Side-chain swaps in an antibody Fv modelled against a SET domain-containing protein

Target, a SET domain-containing protein from the Terrabacteria group: MRIIYIKDTGKYGRGIYAACDIKKGEFIEEAPLIVIPKDEWKQMRKSILSNYVFQWGEHKAIALGYGSLYNHSYTPNARYHTNVDNCTILFYAFSDIKTGDEITVNYNGDPYDNSPLWFDVID

Starting Fv: VH: EVKLEESGGGLVQPGGSMKLSCVASGFDFGKAEYNWVRQSPEKGLEWVAEIMSKNDKPVTYYAESVKGRFTISSDKSKRSVYLQMNNLRAEDTGIYFCSLERGPLPYWGQGTLVTVSS VL: QAVVTQESALTTSPGETVTLTCRSSTGDVYQLALLNWVQEKPDHLFTGLIGGISNRVPGVPARFSGSLIGDKAALTITGAQTDDEAIYFCALIYSSQMVFGGGTKLTVL

Predicted structure:
């Protein structure tokens, strides 16, 4: 049984939601990546993909599974870590998440980083 | 430089109360997760409580052994984290450390001794 | 409930490479990603070394490194010094709680 599900948020299109209570520090998902080399990204950056990419060194990446569908928040309840060797992103609960809560991350990587992002934020 | 300075420890009788303080400096106070950790010969290092001060409401967590007796709190204007300890027991004796995580990075204070003895 | 297990003691010599390990009783390798290493010296002087498997705290010497080896987190000291004689603890998060290992006493002779 998956601990997360997709739901239409009304504001952001789709978002990822908790199907059960998730404790702080609990593992949510390991998402494999499609890495987009810097030179290839130049040709794609004006596409819808710009709303779904992660930074990956000097490159960009699309996360598979649900990985690219988490919405951004400057007050996230989840965080992610990169696994460069496996080319994956691992998602963890940053604080306790209740059943039915939307799961959000800060796309700056650091949950405390209030820097502007490269895409429009509805918060 | 990140610095944590604990204070408020001392001798207290069983059933008594005590409040510990931790002053944090060298970074944005609201951008860390703060913990109290205690050390004793019998139990080694034991996590006590955590406060996450970034959100509009602080989020707190407690070890089962201290729930209902201890309260962690913070005051951003004083760059301080507190541990209110009530109904103290002999097994609460130990050196109490303030620690934090800034991103993945752990930092520790120097500790303050709490002795619960008749 | 999680139990974090470390070697109780290790002995090494100056210049040698020594590896300390940390394992969770849950066997959940994903929990090791949040693992920290901290050093205790006399008198109860704690210094954070490594966070999130391999991220070195600024000012910590490069001879300290963190990694995963199978189902264990590892702290490796490459070229141990007599000043590295200390107790080393690991800590991870389980069920919203931080859990410490028992510590490894490293002796450098």
């Amino acid at each position: 049984m998956r601990i997360i599900y997709i739901k239409d948020t009304g504001k952001y299109g789709r978002g990822i939601y908790a199907a059960c209570d998730i404790k702080k520090g609990e593992f949510i998902e390991e998402a494999p990546l499609i890495v987009i080399p810097k030179d290839e990204w130049k040709q794609m950056r004006k596409s819808i993909l710009s709303n779904y990419v992660f930074q990956w060194g000097e490159h960009k990446a699309i996360a598979l599974g649900y990985g690219s569908l988490y919405n951004h928040s400057y007050t996230p309840n989840a965080r992610y870590h990169t696994n460069v060797d496996n080319c994956t992103i691992l998602f963890y609960a940053f604080s306790d998440i209740k059943t039915g809560d939307e799961i959000t991350v800060n796309y700056n990587g650091d949950p405390y980083d209030n820097s502007p992002l490269w895409f429009d934020v509805i918060d | 430089e990140v610095k944590l300075e604990e204070s408020g420890g001392g001798l207290v009788q069983p059933g008594g109360s005590m409040k510990l303080s931790c002053v944090a400096s060298g970074f944005d106070f609201g951008k860390a997760e703060y913990n109290w950790v205690r050390q004793s010969p019998e139990k080694g290092l034991e996590w006590v409580a955590e406060i996450m001060s970034k959100n509009d409401k602080p989020v707190t967590y407690y070890a089962e052994s201290v729930k209902g007796r201890f309260t962690i709190s913070s005051d951003k204007s004083k760059r301080s984290v507190y541990l209110q300890m009530n109904n103290l027991r002999a097994e609460d004796t130990g050196i109490y450390f303030c620690s934090l995580e800034r991103g993945p990075l752990p930092y520790w204070g120097q500790g303050t001794l709490v002795t619960v003895s008749s | 409930q999680a139990v974090v297990t470390q070697e109780s003691a290790l002995t090494t010599s100056p210049g040698e490479t020594v590896t300390l390990t940390c394992r969770s009783s849950t066997g959940d390798v994903y929990q090791l990603a949040l693992l920290n290493w901290v050093q205790e010296k006399p008198d109860h002087l704690f210094t954070g070394l490594i966070g999130g498997i391999s991220n070195r705290v600024p000012g910590v010497p490069a001879r300290f490194s963190g990694s995963l080896i199978g189902d264990k987190a590892a702290l490796t000291i490459t070229g141990a010094q007599t000043d590295d004689e200390a107790i080393y603890f690991c800590a991870l998060i389980y069920s919203s709680q931080m859990v410490f290992g028992g510590g490894t006493k490293l002796t450098v002779l």

The starting model placed the heavy chain against target F94, S95 and Y112, and the light chain against target F27, E30, H81, L90 and Y92. Both chains met target K24 and D96. Numbering runs sequentially along each chain. All structures and binding effects described here were computed, and none was measured.

The first step combined heavy-chain A to M at position 32 with light-chain Y to M at position 30; predicted binding was diminished. Heavy-chain A32 had only grazed target Y112, whereas light-chain Y30, in CDR-L1, had packed against target F27, E30, L90 and Y92 and hydrogen-bonded to E30. Methionine lacks both ring and hydroxyl, a plausible cost, but the variant yielded no reliable pose to inspect.

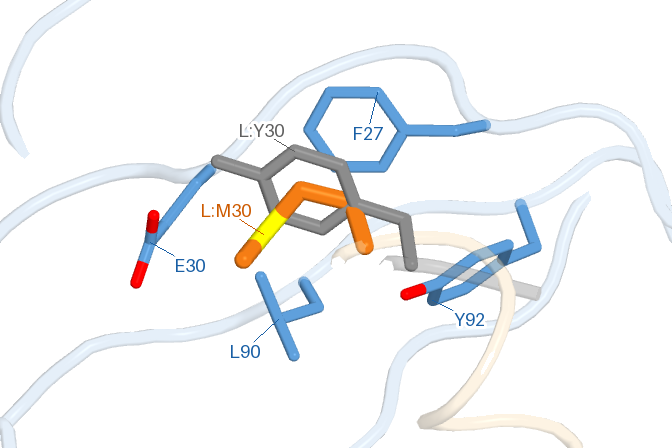
Light-chain Y to M at position 30 near target F27, E30, L90 and Y92, with the old side chain gray, the new one orange and target residues blue. Here and below, any dashes link polar atoms that lie close in one sampled model; the discussion ignores those that don't recur across predictions.

Light-chain Y to R at position 30, with light-chain I to W at position 93, gave roughly unchanged predicted affinity. The arginine kept a backbone hydrogen bond to target Y92 but lost the tyrosine's packing and its bond to E30. The tryptophan, in CDR-L3, retained target K24 and released G25. New packing by light-chain Q31 on target F27 and light-chain I53 on target H81 may have offset these and neighboring losses. The starting design remained the current lead.

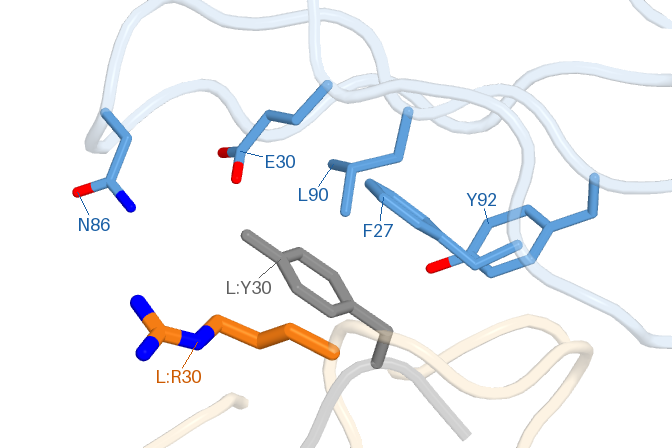
Light-chain Y to R at position 30 near target F27, E30, L90 and Y92.

Applied to the current lead, heavy-chain G to W at position 30 and K to I at position 31 were predicted to disfavor binding strongly. In CDR-H1, G30 had skimmed target Y112 and K31 had packed against it. No dependable pose emerged. Added bulk or loss of the long, flexible lysine could have disturbed this edge of the site.

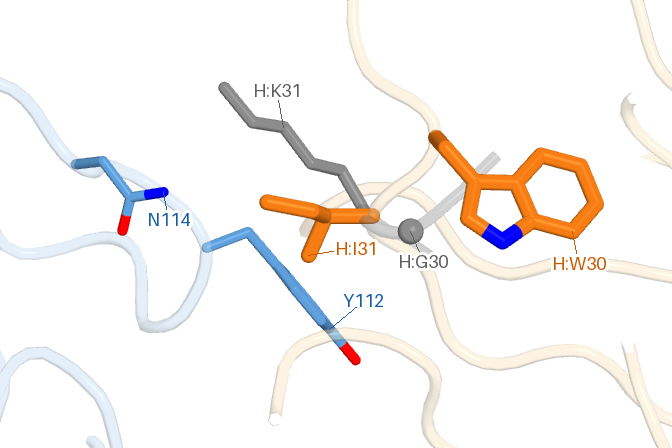
Heavy-chain G to W at position 30 and K to I at position 31 near target Y112 and N114.

With heavy-chain N to I at position 55 and light-chain Y to W at position 30, modelled binding was impaired. The asparagine had made only marginal contact with target T75. Tryptophan is aromatic, but it is larger than tyrosine and lacks the hydroxyl suited to target E30. The pose was too uncertain to test that explanation.

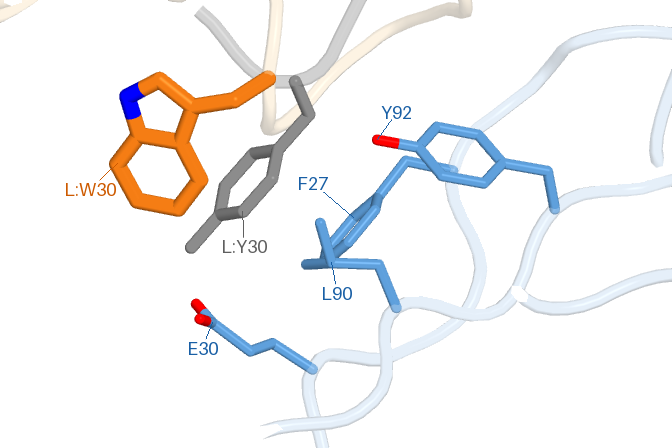
Light-chain Y to W at position 30 near target F27, E30, L90 and Y92.

The variant with heavy-chain A to R at position 32 and light-chain S to N at position 96 was a worse predicted binder than the current lead. Light-chain S96 had hydrogen-bonded to target D96 and to the backbone of target K24, an arrangement that may need a short side chain. The complex could not be placed confidently, and the arginine, near target Y112, might equally have been responsible.

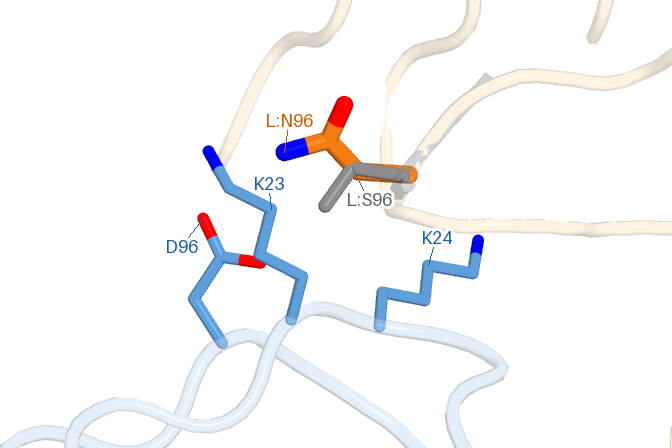
Light-chain S to N at position 96 near target K23, K24 and D96.

The next step paired heavy-chain G to L at position 103 with light-chain I to W at position 93; predicted binding was enhanced. The glycine, in CDR-H3, had scarcely reached target R79, but leucine packed against R79, F94 and P111, apparently filling vacant space with nonpolar surface. The tryptophan again kept target K24 and gave up G25. Neither swap was tested alone, and both entered the current lead.

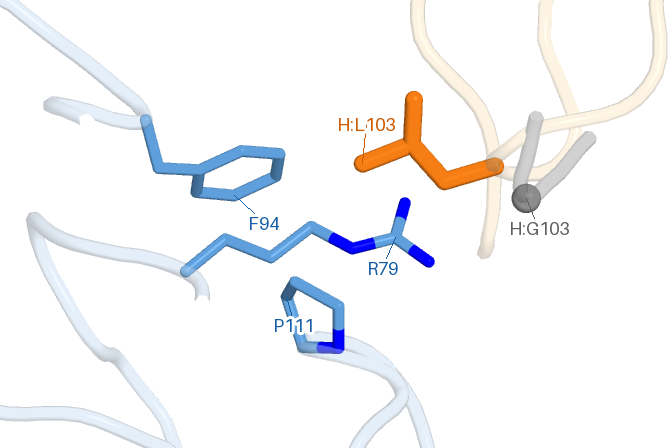
Heavy-chain G to L at position 103 near target R79, F94 and P111.

Light-chain Y to R at position 30, with light-chain Y to S at position 94, led to a loss of predicted affinity. The arginine packed on target F27 and made a backbone-to-backbone hydrogen bond with it, but the contacts with E30, L90 and Y92 disappeared. The serine lost a faint contact with target K24. Even near acidic E30, a positive charge seemed not to reproduce the tyrosine's fit.

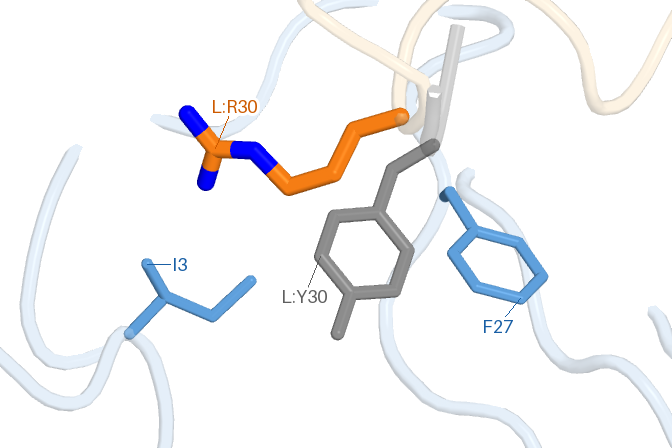
Light-chain Y to R at position 30 near target I3 and F27, with the old binder laid onto the new pose.

Applied to the current lead, heavy-chain G to Y at position 30 and light-chain L to F at position 34 were about neutral for computed binding. The tyrosine, like the glycine, only brushed target Y112. The phenylalanine exchanged packing on target G25 and H81 for R79 and Y92, while heavy-chain L103 lost target F94. Contacts seemed to be traded without net benefit, and neither swap was kept.

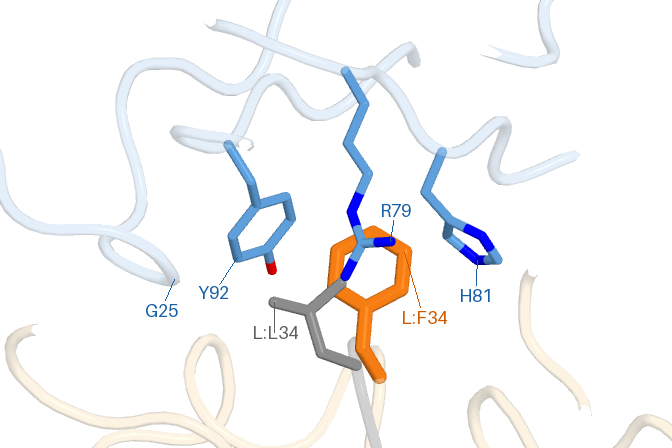
Light-chain L to F at position 34 near target G25, R79, H81 and Y92.

Under heavy-chain P to Y at position 104 and light-chain S to R at position 95, predicted binding was improved. The proline had made no lasting contact, whereas tyrosine packed on target R79 and hydrogen-bonded to the backbone of Y80. The serine had lain loosely beside target K23, K24 and E26; the longer, positively charged arginine packed on K23 and E26 and formed a salt bridge with E26. Heavy-chain L103 shifted from its three earlier partners to target D110. Either swap could have contributed, and both were carried forward.

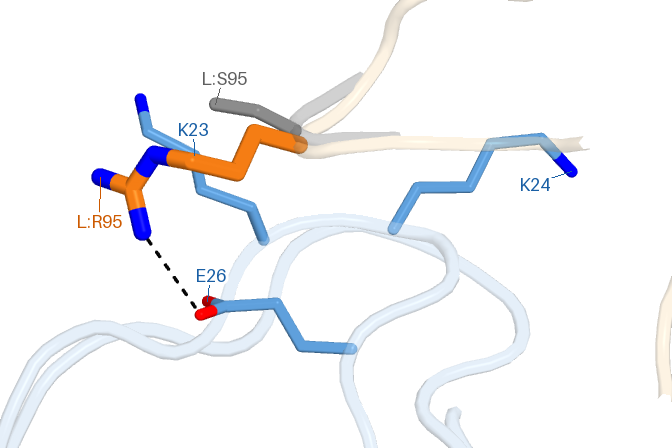
Light-chain S to R at position 95 near target K23, K24 and E26.

The variant with heavy-chain A to W at position 32 and L to Y at position 103 was expected to bind less well than the current lead. The tryptophan still hardly touched target Y112. The tyrosine extended leucine's packing on target D110 to G109 and P111. Heavy-chain E33 also gained a salt bridge to target K24, and heavy-chain R102 packed on target Y112. These added contacts did not explain the decline.

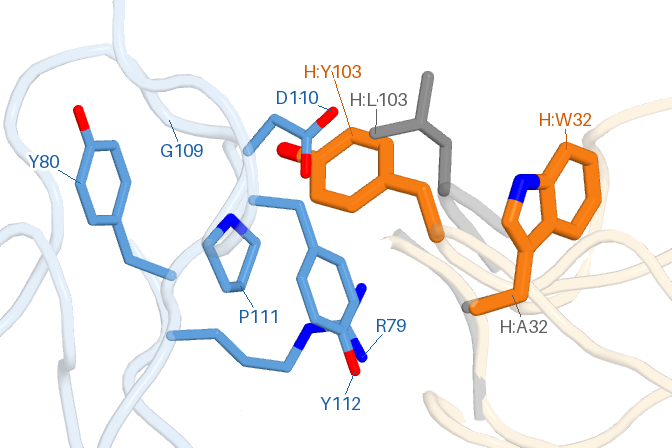
Heavy-chain L to Y at position 103 and A to W at position 32 near target G109, D110, P111 and Y112.

Another step joined heavy-chain Y to V at position 104 to light-chain G to A at position 52; predicted binding was diminished. Valine barely reached target R79 and could not hydrogen-bond through its side chain to the Y80 backbone. The alanine, in CDR-L2, lost a slight contact with target H81. This suggested that the tyrosine's reach and hydroxyl mattered, although its removal was not isolated.

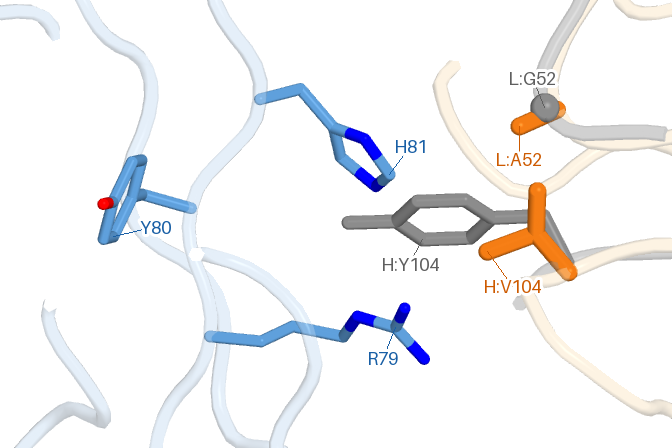
Heavy-chain Y to V at position 104 and light-chain G to A at position 52 near target R79, Y80 and H81.

Heavy-chain S to H at position 53, made alone, gave a gain in predicted affinity. The serine, in CDR-H2, had no steady target contact, and the histidine only grazed target Y112. So little contact could hardly explain the gain, though an effect on loop shape was possible. The swap joined the current lead.

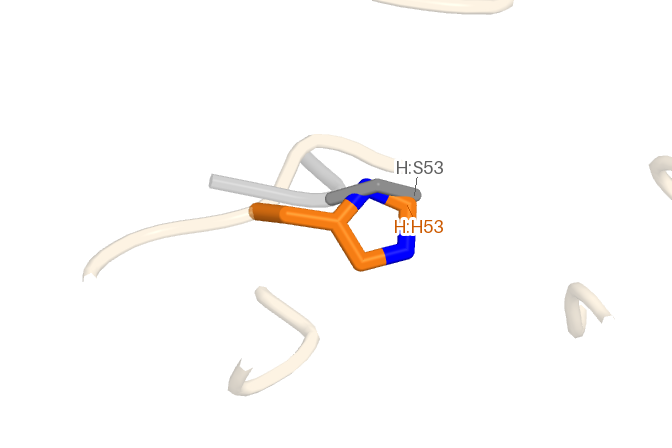
Heavy-chain S to H at position 53, with no target residue close enough to be drawn.

Applied to the current lead, heavy-chain A to E at position 32 and M to Y at position 52 disfavored modelled binding. The glutamate stayed at the fringe of target Y112. Methionine had packed on target F94 and S95; tyrosine packed on K24 and F94 and hydrogen-bonded to the F94 backbone. Heavy-chain K54 gained packing on target F94 as heavy-chain E33 lost it. The rigid ring may have fitted less well, or the new charge may have been poorly accommodated.

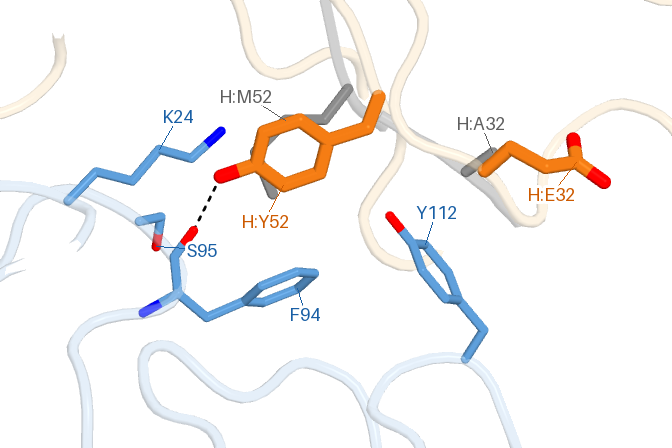
Heavy-chain M to Y at position 52 and A to E at position 32 near target K24, F94, S95 and Y112.

Under heavy-chain N to G at position 55, predicted binding was essentially preserved. The asparagine's packing on target T75 faded to a light touch, while heavy-chain M52 gained packing on target K24. The T75 contact thus appeared dispensable, but the current lead was retained.

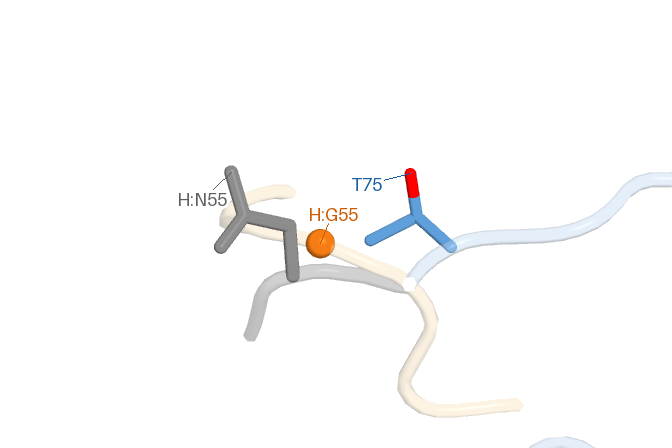
Heavy-chain N to G at position 55 near target T75.

The variant with heavy-chain A to W at position 32 and M to E at position 52 was a far worse predicted binder than the current lead. No trustworthy pose was obtained. A carboxylate would be a poor replacement for methionine against nonpolar target F94, and the bulky tryptophan near target Y112 may have added to the cost.

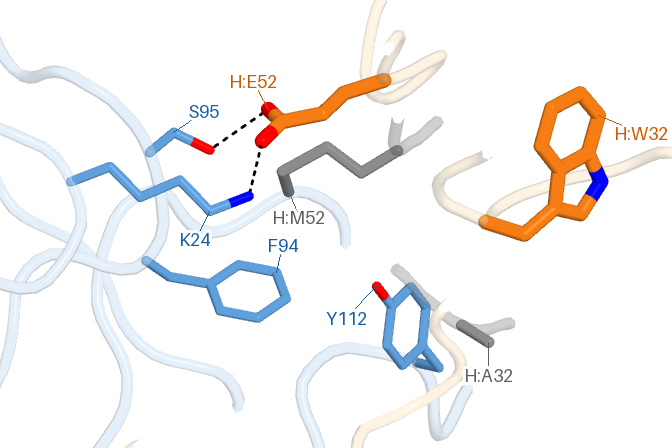
Heavy-chain M to E at position 52 and A to W at position 32 near target K24, F94, S95 and Y112.

The best design carried heavy-chain H53, L103 and Y104 and light-chain W93 and R95. Its predicted binding was far better than that of the starting Fv, with moderate confidence in the modelled interface.

Final Fv: VH: EVKLEESGGGLVQPGGSMKLSCVASGFDFGKAEYNWVRQSPEKGLEWVAEIMHKNDKPVTYYAESVKGRFTISSDKSKRSVYLQMNNLRAEDTGIYFCSLERLYLPYWGQGTLVTVSS VL: QAVVTQESALTTSPGETVTLTCRSSTGDVYQLALLNWVQEKPDHLFTGLIGGISNRVPGVPARFSGSLIGDKAALTITGAQTDDEAIYFCALWYRSQMVFGGGTKLTVL

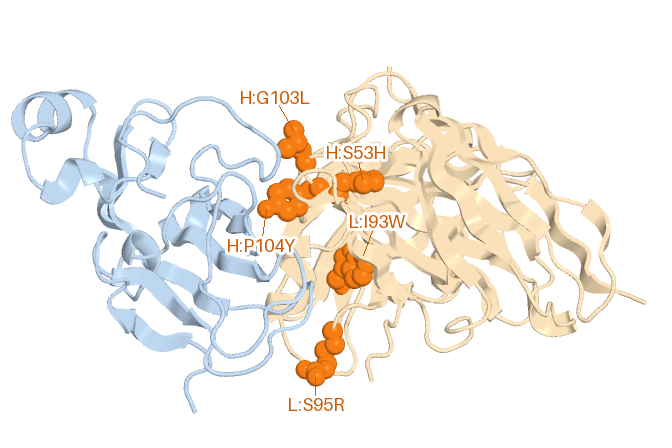
The whole final complex, with the target pale blue, the binder pale orange and the side chains that differ from the start as orange spheres.

Overall, the predictions favored tyrosine at light-chain 30 against target F27, E30 and L90, and flexible, nonpolar methionine at heavy-chain 52 against target F94. Target K24 and D96 were held by small, polar light-chain S96 and aromatic heavy-chain Y61, with acidic heavy-chain E50 and light-chain W93 also meeting K24. Heavy-chain K31 and E33 covered target Y112. The favored additions were leucine at heavy-chain 103, beside the salt bridge from heavy-chain R102 to target D110; tyrosine at heavy-chain 104 for target R79 and Y80; arginine at light-chain 95 for acidic target E26; and histidine at heavy-chain 53. The predictions argued against enlarging heavy-chain A32 or replacing light-chain Y30 or S96 or heavy-chain K31, M52 or Y104, although all of these cautions rested on paired swaps.